A site that mixes aromatic rings and prolines with charged side chains and exposed loop backbone gives a binder two competing tasks: to cover nonpolar surface, and to compensate any polar group it strips of water. Here the site belongs to an NAD-P-binding protein from Agaricomycotina. All structures and outcomes below are computed, and none comes from an assay.

Target sequence: MSGFKNFALAGAGNLGQHVVKALLQLKKNGTVNVVKVLTRSSANLPTELSDLGASFVEVNYEDPESLKNALMGIDVVISTLGAPALTTQTQLADASSAAGVKLFVPSEFGGKMDGNMGHPVFATKNTLRQHLRDKGLPFTIFCTGLFPDFVLKSSFAFDFINKKVAFGGSGDEPISWTSMPDVARYVAHVLTALPKDELEWRTFRIEGDRHSFNSLISEYEKRTGATIKVSKRSRAELEAALKENPYDFVSFLFLDWDLGGGACGTPDEVTKGVWPEWDPRKALDIAIEGAV

Starting binder: SFLEILLEMDTESLKKLIEMDDDELIEFFRKNGVDPEEIAFYLLIIMIFKQMWKKDSDMSDEERVKKFRKNLKFLIDNYDTQLKIYKKFFK

Predicted complex (target, then binder):
Amino acid sequence: MSGFKNFALAGAGNLGQHVVKALLQLKKNGTVNVVKVLTRSSANLPTELSDLGASFVEVNYEDPESLKNALMGIDVVISTLGAPALTTQTQLADASSAAGVKLFVPSEFGGKMDGNMGHPVFATKNTLRQHLRDKGLPFTIFCTGLFPDFVLKSSFAFDFINKKVAFGGSGDEPISWTSMPDVARYVAHVLTALPKDELEWRTFRIEGDRHSFNSLISEYEKRTGATIKVSKRSRAELEAALKENPYDFVSFLFLDWDLGGGACGTPDEVTKGVWPEWDPRKALDIAIEGAV
Amino acid sequence: SFLEILLEMDTESLKKLIEMDDDELIEFFRKNGVDPEEIAFYLLIIMIFKQMWKKDSDMSDEERVKKFRKNLKFLIDNYDTQLKIYKKFFK
């Protein structure tokens, strides 16, 4: 048990809302006391989360006293703001330190390599980690791979209904697949169930499943009997697209994953034995459910 | 949209953006009506612009601005897709 009961979350987008819900389940049984969501605007707040027991606090990130006041009495701050938000997360970290927050969870939730391709977003992750070290504010990193409940959709060119899949790269690099709800449950569990000294300065590397794009499609075909038409962009095509336009984030992501950036770590580096009862959904099951 | 504001800026104004720190950039974004939820996205856009500006130092200022405007037009044409990808994978 960490003794942490009072939680604040910044960045209530899709992943963030799953984390809030997971914390609210622990509030329901008395493990968690406060679940506070920091918002830039009080307009049209989700009533589902407040009905479940979340509180919403409007903050101004450019006003250190606004942030500090919102964080008084908070044990853990969880950021899902987005990794390129270096200044915003730095302001949040400074206010967390000033308010006496005991643990910071920076917005990472990605692969092992953090995309070591010279892209500025990965440089900002390292800069924030160093800032937290310099402040002496303990932090916990979660490396969780890709979200199958987002990637394995026709909107991302994984169209299992029409039996057409498109991606970049060889498709042979391993990818860690962890659904957003499964990430959220793991995060909420370890931040409450583990001793404080097992959380500070720790990196958790988790995956619900491990498949390359090619192995996932092959297993889909075996299980369903379907034949999937696969279209690939070569690594050279991805590199050329990025050279032509550095704002092609889709090509950047496929190149990063073809370089190993979709894995939370090697199999030996995957965190084991922390929560044996964690039963994450498999990527194949999510793909099959999306086809119906 | 703010991407269209960037597209319309002249070379000297864009050069001033390259020299701004993050606090100055955030104030510039706020003055131009940027949604607070998108500040990190636009910081990333300018960080990439700074990187390319340095990398392309053999090019004239006008050539580098023309390249940046071409890159911005890609973002405008694909805004919903690129912003959605950013929010899901770069958070």
């Amino acid at each position: 048990m960490s003794g942490f009961k009072n939680f604040a979350l910044a960045g209530a987008g899709n992943l963030g809302q799953h984390v809030v819900k997971a914390l609210l389940q622990l509030k329901k049984n008395g493990t968690v006391n406060v679940v506070k969501v920091l918002t830039r605007s009080s307009a049209n707040l989700p009533t589902e989360l407040s009905d479940l027991g979340a509180s919403f606090v409007e903050v101004n990130y450019e006003d250190p006293e606004s942030l500090k006041n919102a964080l008084m009495g908070i044990d853990v701050v969880i950021s899902t703001l987005g990794a390129p938000a270096l200044t915003t997360q730095t302001q949040l970290a400074d206010a967390s330190s000033a308010a006496g927050v005991k643990l910071f969870v920076p917005s990472e939730f990605g692969g092992k390599m953090d995309g070591n391709m010279g892209h500025p977003v990965f440089a900002t992750k390292n800069t924030l980690r160093q800032h937290l070290r310099d402040k002496g504010l303990p932090f916990t990193i979660f490396c969780t791979g890709l979200f199958p409940d987002f990637v394995l959709k026709s909107s991302f060119a994984f169209d299992f209904i029409n039996k057409k899949v498109a991606f970049g790269g060889s498709g042979d690099e391993p990818i860690s697949w962890t659904s957003m709800p499964d990430v959220a449950r793991y995060v909420a569990h370890v931040l409450t169930a583990l001793p404080k000294d097992e959380l500070e300065w720790r990196t958790f590397r988790i995956e619900g499943d491990r498949h390359s794009f090619n192995s996932l499609i092959s297993e889909y075909e075996k299980r369903t009997g379907a034949t999937i038409k696969v279209s690939k962009r070569s690594r050279a095509e991805l590199e050329a697209a990025l050279k032509e336009n550095p704002y092609d984030f889709v090509s950047f992501l496929f190149l990063d994953w073809d370089l190993g950036g979709g894995a939370c770590g090697t199999p030996d580096e995957v965190t084991k034995g922390v929560w044996p009862e964690w039963d994450p959904r498999k990527a194949l099951d999510i793909a099959i459910e999306g086809a119906v | 949209s703010f991407l269209e504001i960037l597209l319309e800026m002249d070379t000297e104004s864009l050069k001033k953006l390259i020299e701004m720190d993050d606090d100055e950039l955030i104030e510039f974004f706020r003055k131009n009506g940027v949604d607070p939820e998108e500040i990190a996205f636009y910081l990333l856009i300018i960080m990439i612009f700074k990187q390319m500006w340095k990398k392309d130092s053999d090019m004239s200022d006008e050539e580098r601005v023309k390249k940046f405007r071409k890159n911005l037009k890609f973002l405008i044409d694909n805004y919903d897709t690129q912003l959605k990808i950013y929010k899901k994978f770069f958070k």

The binder lays helices 4 and 5 against the target around Y247 and F249, with the end of helix 5 reaching target F150 and a short tail following. Each variant applies its swaps to the incumbent, the best design so far. Swapped positions always belong to the binder.

If you swap R to K at position 30, I to L at 45 and K to I at 91, predicted binding stays about where it was. In helix 3, K30 keeps the salt bridge to target E62. In helix 4, L45 still holds target Y247 and adds F249. At the tail's tip, I91 trades a backbone hydrogen bond with target A83 for contact with G82. These modest exchanges are not carried forward.

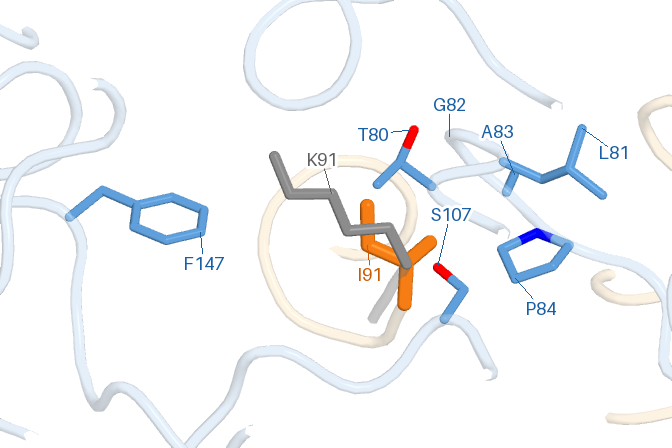
K to I at position 91 near target G82 and A83, with the old side chain gray, the new one orange and target residues blue. Dashes in these pictures mark polar contacts in a single prediction; the description keeps to bonds found in a majority of the models.

For P to Y at position 36 and Q to M at 82, the model expects binding to rise. Y36 in helix 4 rests against target R40, which proline only grazed. M82 in helix 5 gives up a hydrogen bond to the backbone of target F249 but lies against both D248 and F249. Broader packing at either position may explain the gain, and this becomes the incumbent.

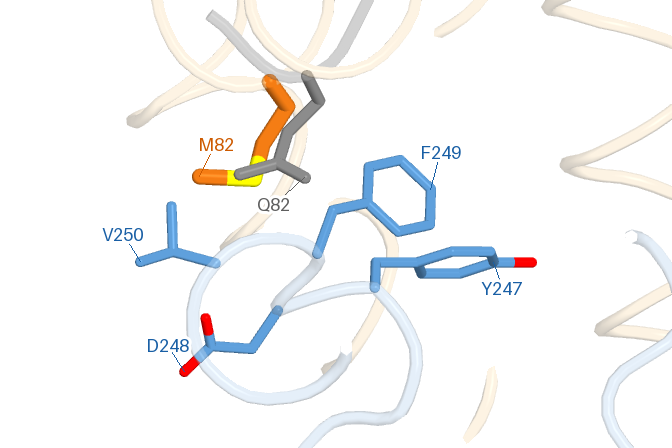
Q to M at position 82, beside target D248 and F249.

The variant with F to S at position 49 and F to A at 89 is predicted to bind far worse. No reliable complex emerges, so only the old contacts can guide us. F49 in helix 4 merely brushes target Y247, whereas F89 in helix 5 sits among target F150, V151, F156, L253 and W257. Emptying that hydrophobic patch is the likelier cause. The incumbent stays.

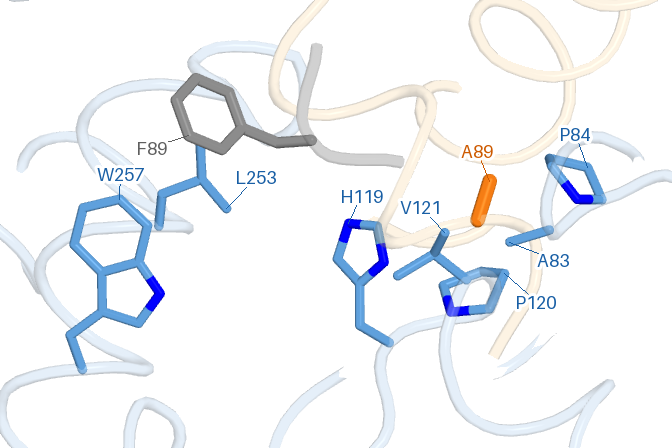
F to A at position 89, laid onto the earlier design's pose, with target V121, L253 and W257.

The modeled result suggests that I to W at position 45, M to Y at 47 and K to Y at 91 greatly loosen binding. In the incumbent, I45 meets target Y247, M47 meets target P84 and P120, and K91 now lies by target F109 and F147. Larger rings may crowd these places, though the variant cannot be placed reliably enough to tell. It is dropped.

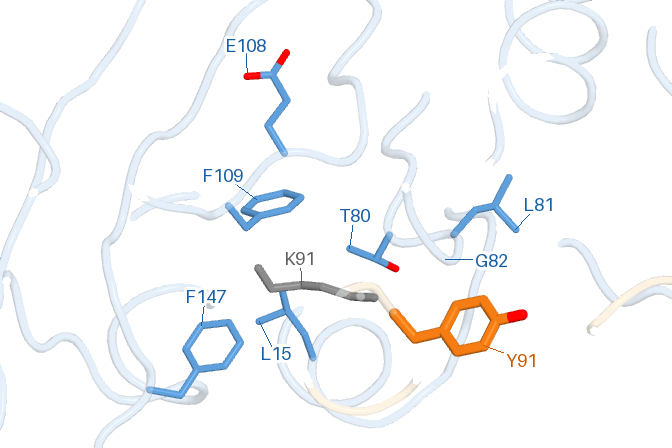
K to Y at position 91, with target L15, F109 and F147.

If you swap D to H at position 23, I to E at 45 and K to L at 88, predicted binding goes down sharply. The contacts hardly explain it: H23 in helix 3 stays peripheral, E45 still meets target Y247, and L88 in helix 5 still meets target F150. One plausible cost is stripping water from the E45 carboxylate beside an aromatic ring. The incumbent stands.

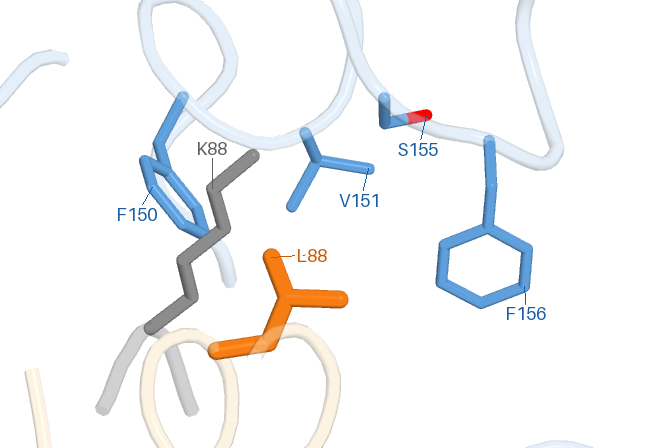
K to L at position 88, near target F150 and V151.

For Y to H at position 36, F to L at 49 and I to M at 85, the model expects binding to fall. H36 only skims target R40, and L49 remains marginal. M85 in helix 5 keeps target F156, V250 and L253 but loses F249. Thinner packing at 36 or 85 may outweigh the contacts gained by binder N71 and M82, and none of the swaps is kept.

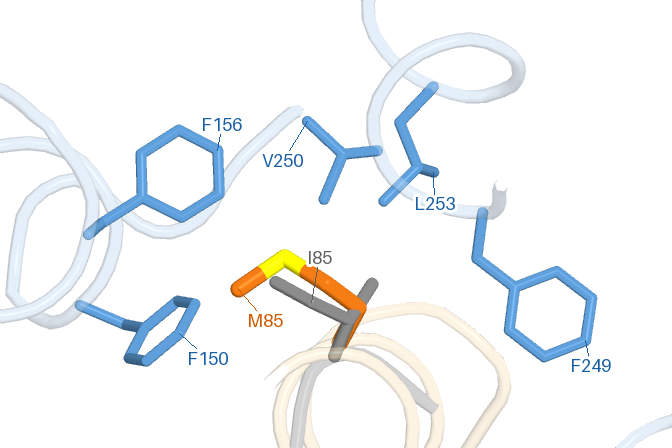
I to M at position 85, among target F156, F249, V250 and L253.

The variant with T to K at position 81, K to N at 88 and K to I at 91 is predicted to bind better. K81 in helix 5 scarcely reaches the target. N88 keeps target F150, adds M180 and hydrogen-bonds to N14. I91 leaves target F109 to nestle against L15, T80 and F147, a largely nonpolar setting suited to isoleucine. The same swap at 91 brought no net gain earlier in different company, so N88 or the tail's new seating may matter. This is the new incumbent.

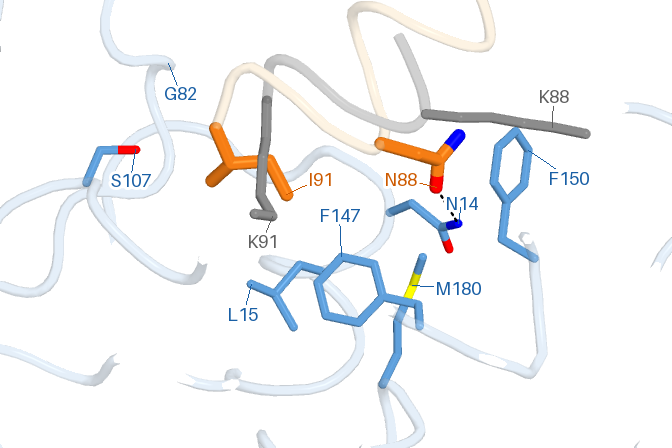
K to I at position 91 and K to N at 88, with target N14, L15, F147, F150 and M180.

The modeled complex suggests that D to E at position 22 and M to Q at 52 leave binding essentially unchanged. From helix 3, the longer E22 adds hydrogen bonds to the backbone of target L86, T87 and T88, while Q52 in helix 4 keeps target P246. New hydrogen bonds replace bonds to water, which may be why they show no benefit here. The incumbent remains.

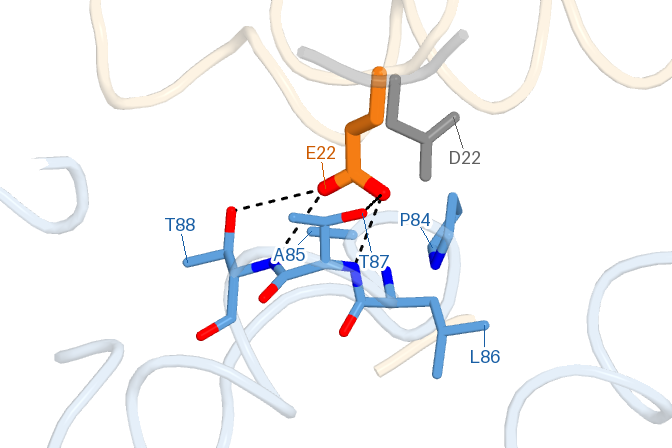
D to E at position 22, beside target L86, T87 and T88.

If you swap E to Q at position 37, M to F at 47 and N to M at 71, predicted binding stays put. In helix 4, Q37 grazes target N44 and F47 adds target V121. In helix 5, M71 keeps its packing but forfeits the hydrogen bond to target N245. Binder Y36, Q51 and M52 also lose contacts, so gains and losses may cancel. Nothing is carried forward.

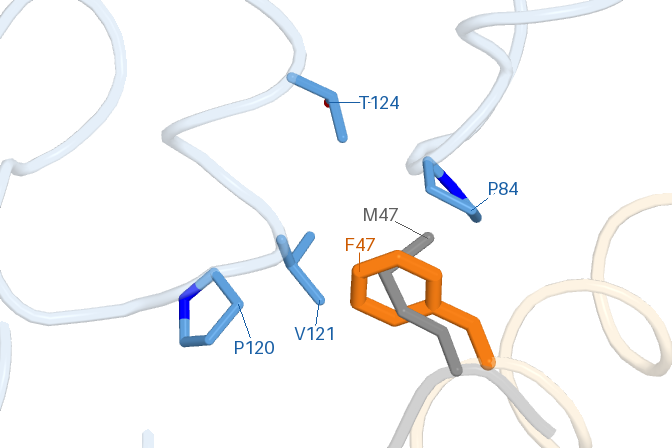
M to F at position 47, with target P84, P120, V121 and T124.

For K to R at position 67, F to W at 74 and F to M at 89, all in helix 5, the model expects binding to rise. R67 gains a hydrogen bond to the backbone of target K243. W74 spreads a larger ring over the same target N245, Y247 and D248. M89 loses target F156 but retains the rest of its hydrophobic patch, so a ring seems unnecessary there. The credit cannot be divided, and all three swaps enter the incumbent.

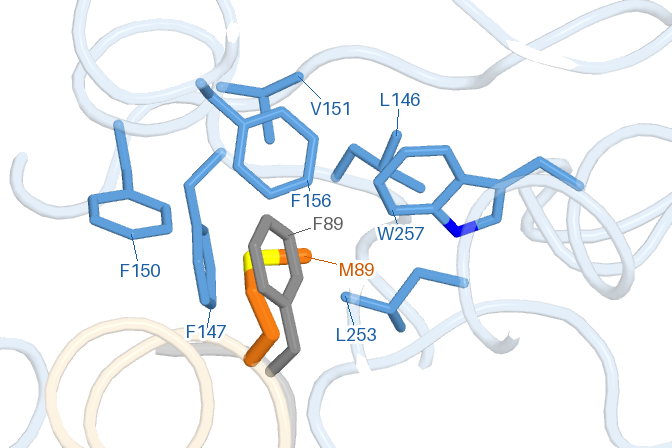
F to M at position 89, among target F150, V151, L253 and W257.

The variant with M to R at position 47 and Y to V at 86 is expected to bind worse. R47 loses target P84 and brings a charge beside the nonpolar P120. In helix 5, Y86 lay on target G82 and A83 and hydrogen-bonded to the A83 backbone. V86 touches target P84 and F249 instead and has no hydroxyl to offer. Either swap could be responsible, and both are dropped.

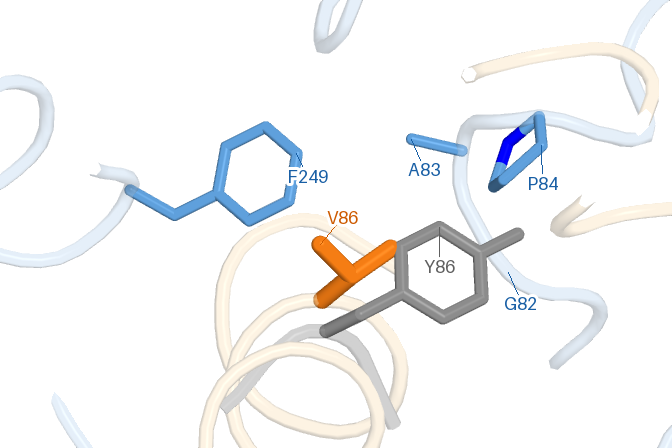
Y to V at position 86, with target G82, A83, P84 and F249.

The modeled complex suggests that R to L at position 67 and I to V at 91 make little difference to binding. L67 lets go of target K243, hinting that the arginine's hydrogen bond is dispensable. V91 loses a backbone hydrogen bond to target K125 but keeps L15, T80 and F147 and adds F109, so a smaller branched side chain appears to serve. The incumbent is unchanged.

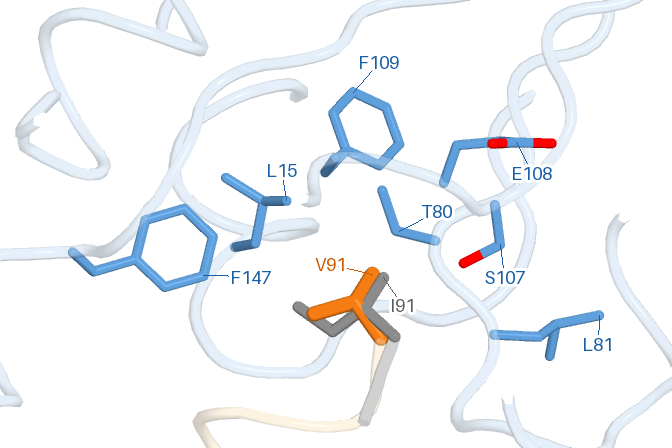
I to V at position 91, near target L15, T80, F109 and F147.

If you swap L to R at position 75, M to K at 82 and Y to H at 86, predicted binding drops steeply. These helix 5 residues had covered target Y247, D248 and F249, along with G82 and A83. The model finds no dependable arrangement for the variant. Placing charges where nonpolar side chains met aromatic rings is a reasonable suspect, though H86 may contribute. The incumbent holds.

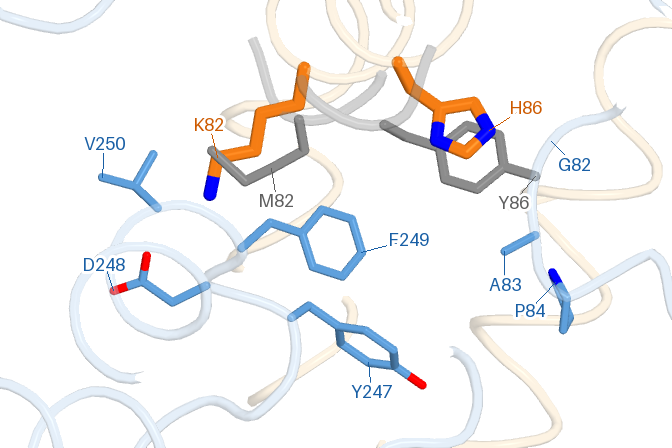
M to K at position 82 and Y to H at 86, laid onto the earlier design's pose, with target A83, D248 and F249.

For L to V at position 44, I to S at 85 and I to M at 91, the model expects binding to fall a long way. V44 in helix 4 exchanges target P84 for V121. S85 shifts from target F156 to F249 and V250, and M91 abandons target L15 and T80. Binder D22 also loses target T87. Smaller side chains at 44 and 85 may leave the interface underfilled, or the displaced tail may be at fault. The variant is set aside.

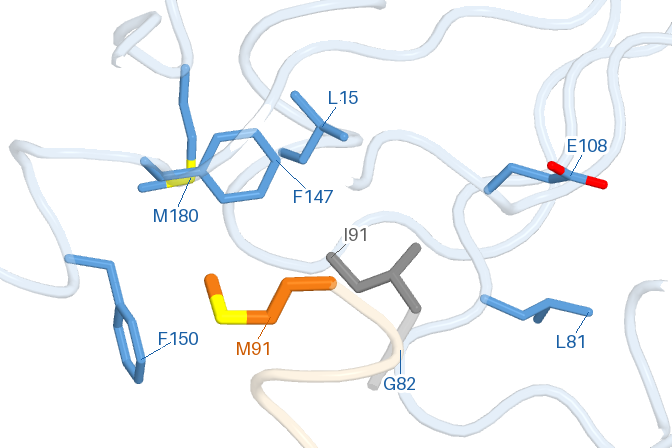
I to M at position 91, with target L15, F147 and F150.

The variant with E to R at position 37, I to Q at 45 and F to Y at 90 is predicted to bind far worse. R37 gains target R40, and Q45 keeps target Y247, though with a polar side chain. The striking change is in the tail: F90 sat among target V121, F249, F252 and L253, but Y90 moves to target L15, T80 and F147, the incumbent's seat for I91. The original pocket may not accommodate a hydroxyl. The incumbent stays.

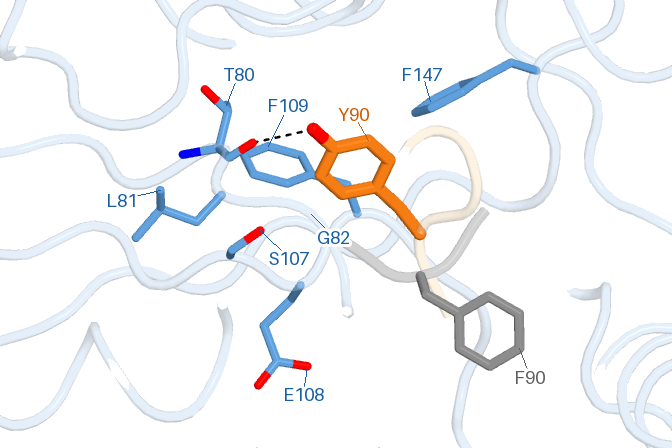
F to Y at position 90, with target T80, G82, F109 and F147.

The modeled complex suggests that F to Y at position 68 and N to D at 88 loosen binding. Position 68 in helix 5 only brushes target Y247 either way. D88 keeps the hydrogen bond to target N14 but loses M180, and binder L43 and N71 also shed contacts. A carboxylate beside target F150 may cost more to desolvate than an amide. Neither swap is kept.

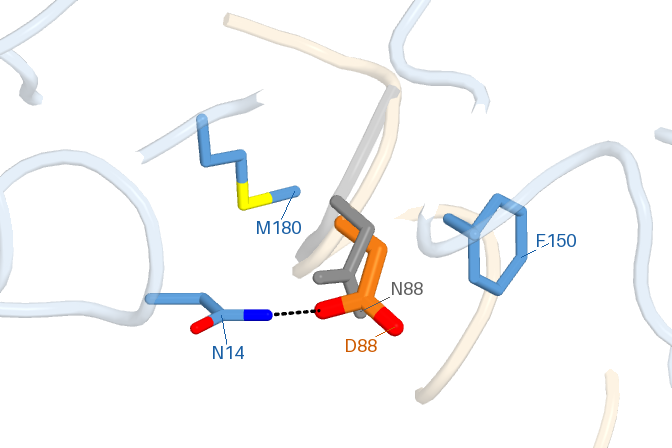
N to D at position 88, with target N14, F150 and M180.

The best design overall carries Y36, R67, W74, K81, M82, N88, M89 and I91, and is predicted to bind far better than the start, with a confidently modeled interface.

Final binder: SFLEILLEMDTESLKKLIEMDDDELIEFFRKNGVDYEEIAFYLLIIMIFKQMWKKDSDMSDEERVKRFRKNLKWLIDNYDKMLKIYKNMFI

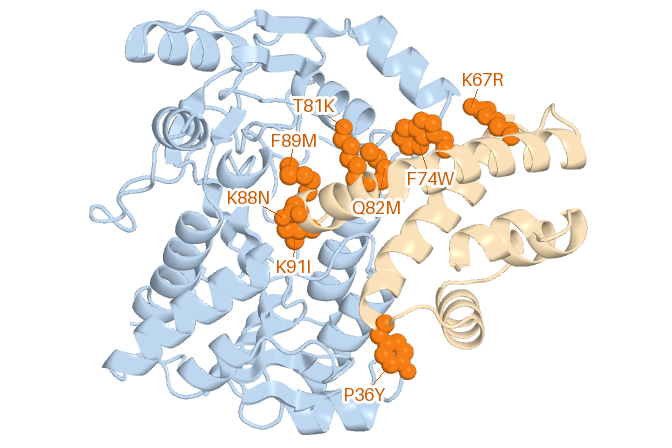
The whole final complex, with the target pale blue, the binder pale orange and side chains that differ from the start as orange spheres.

The predictions favor a broad nonpolar face with polar contacts at its edges. Binder I45, I48, W74 and L75 surround target Y247, while binder L44 and M82 cover target F249. The far end does best with isoleucine at 85, a sizable hydrophobe such as methionine or phenylalanine at 89, phenylalanine at 90, and isoleucine or valine at 91. Around that core, the favored design offers tyrosine at 36 to target R40, tyrosine at 86 to the backbone of target A83, and a neutral amide at 88 to target N14.

Because the swaps came in groups, the cautions are inferences. The predictions disfavor polar or charged replacements at 45, positive charges at 47, 75 and 82, smaller side chains at 44, 85, 86 and 89, a hydroxyl at 90, and bulky rings added together at 45, 47 and 91. Extra hydrogen bonds at the rim seem to count for less than keeping the target's hydrophobic surface snugly covered.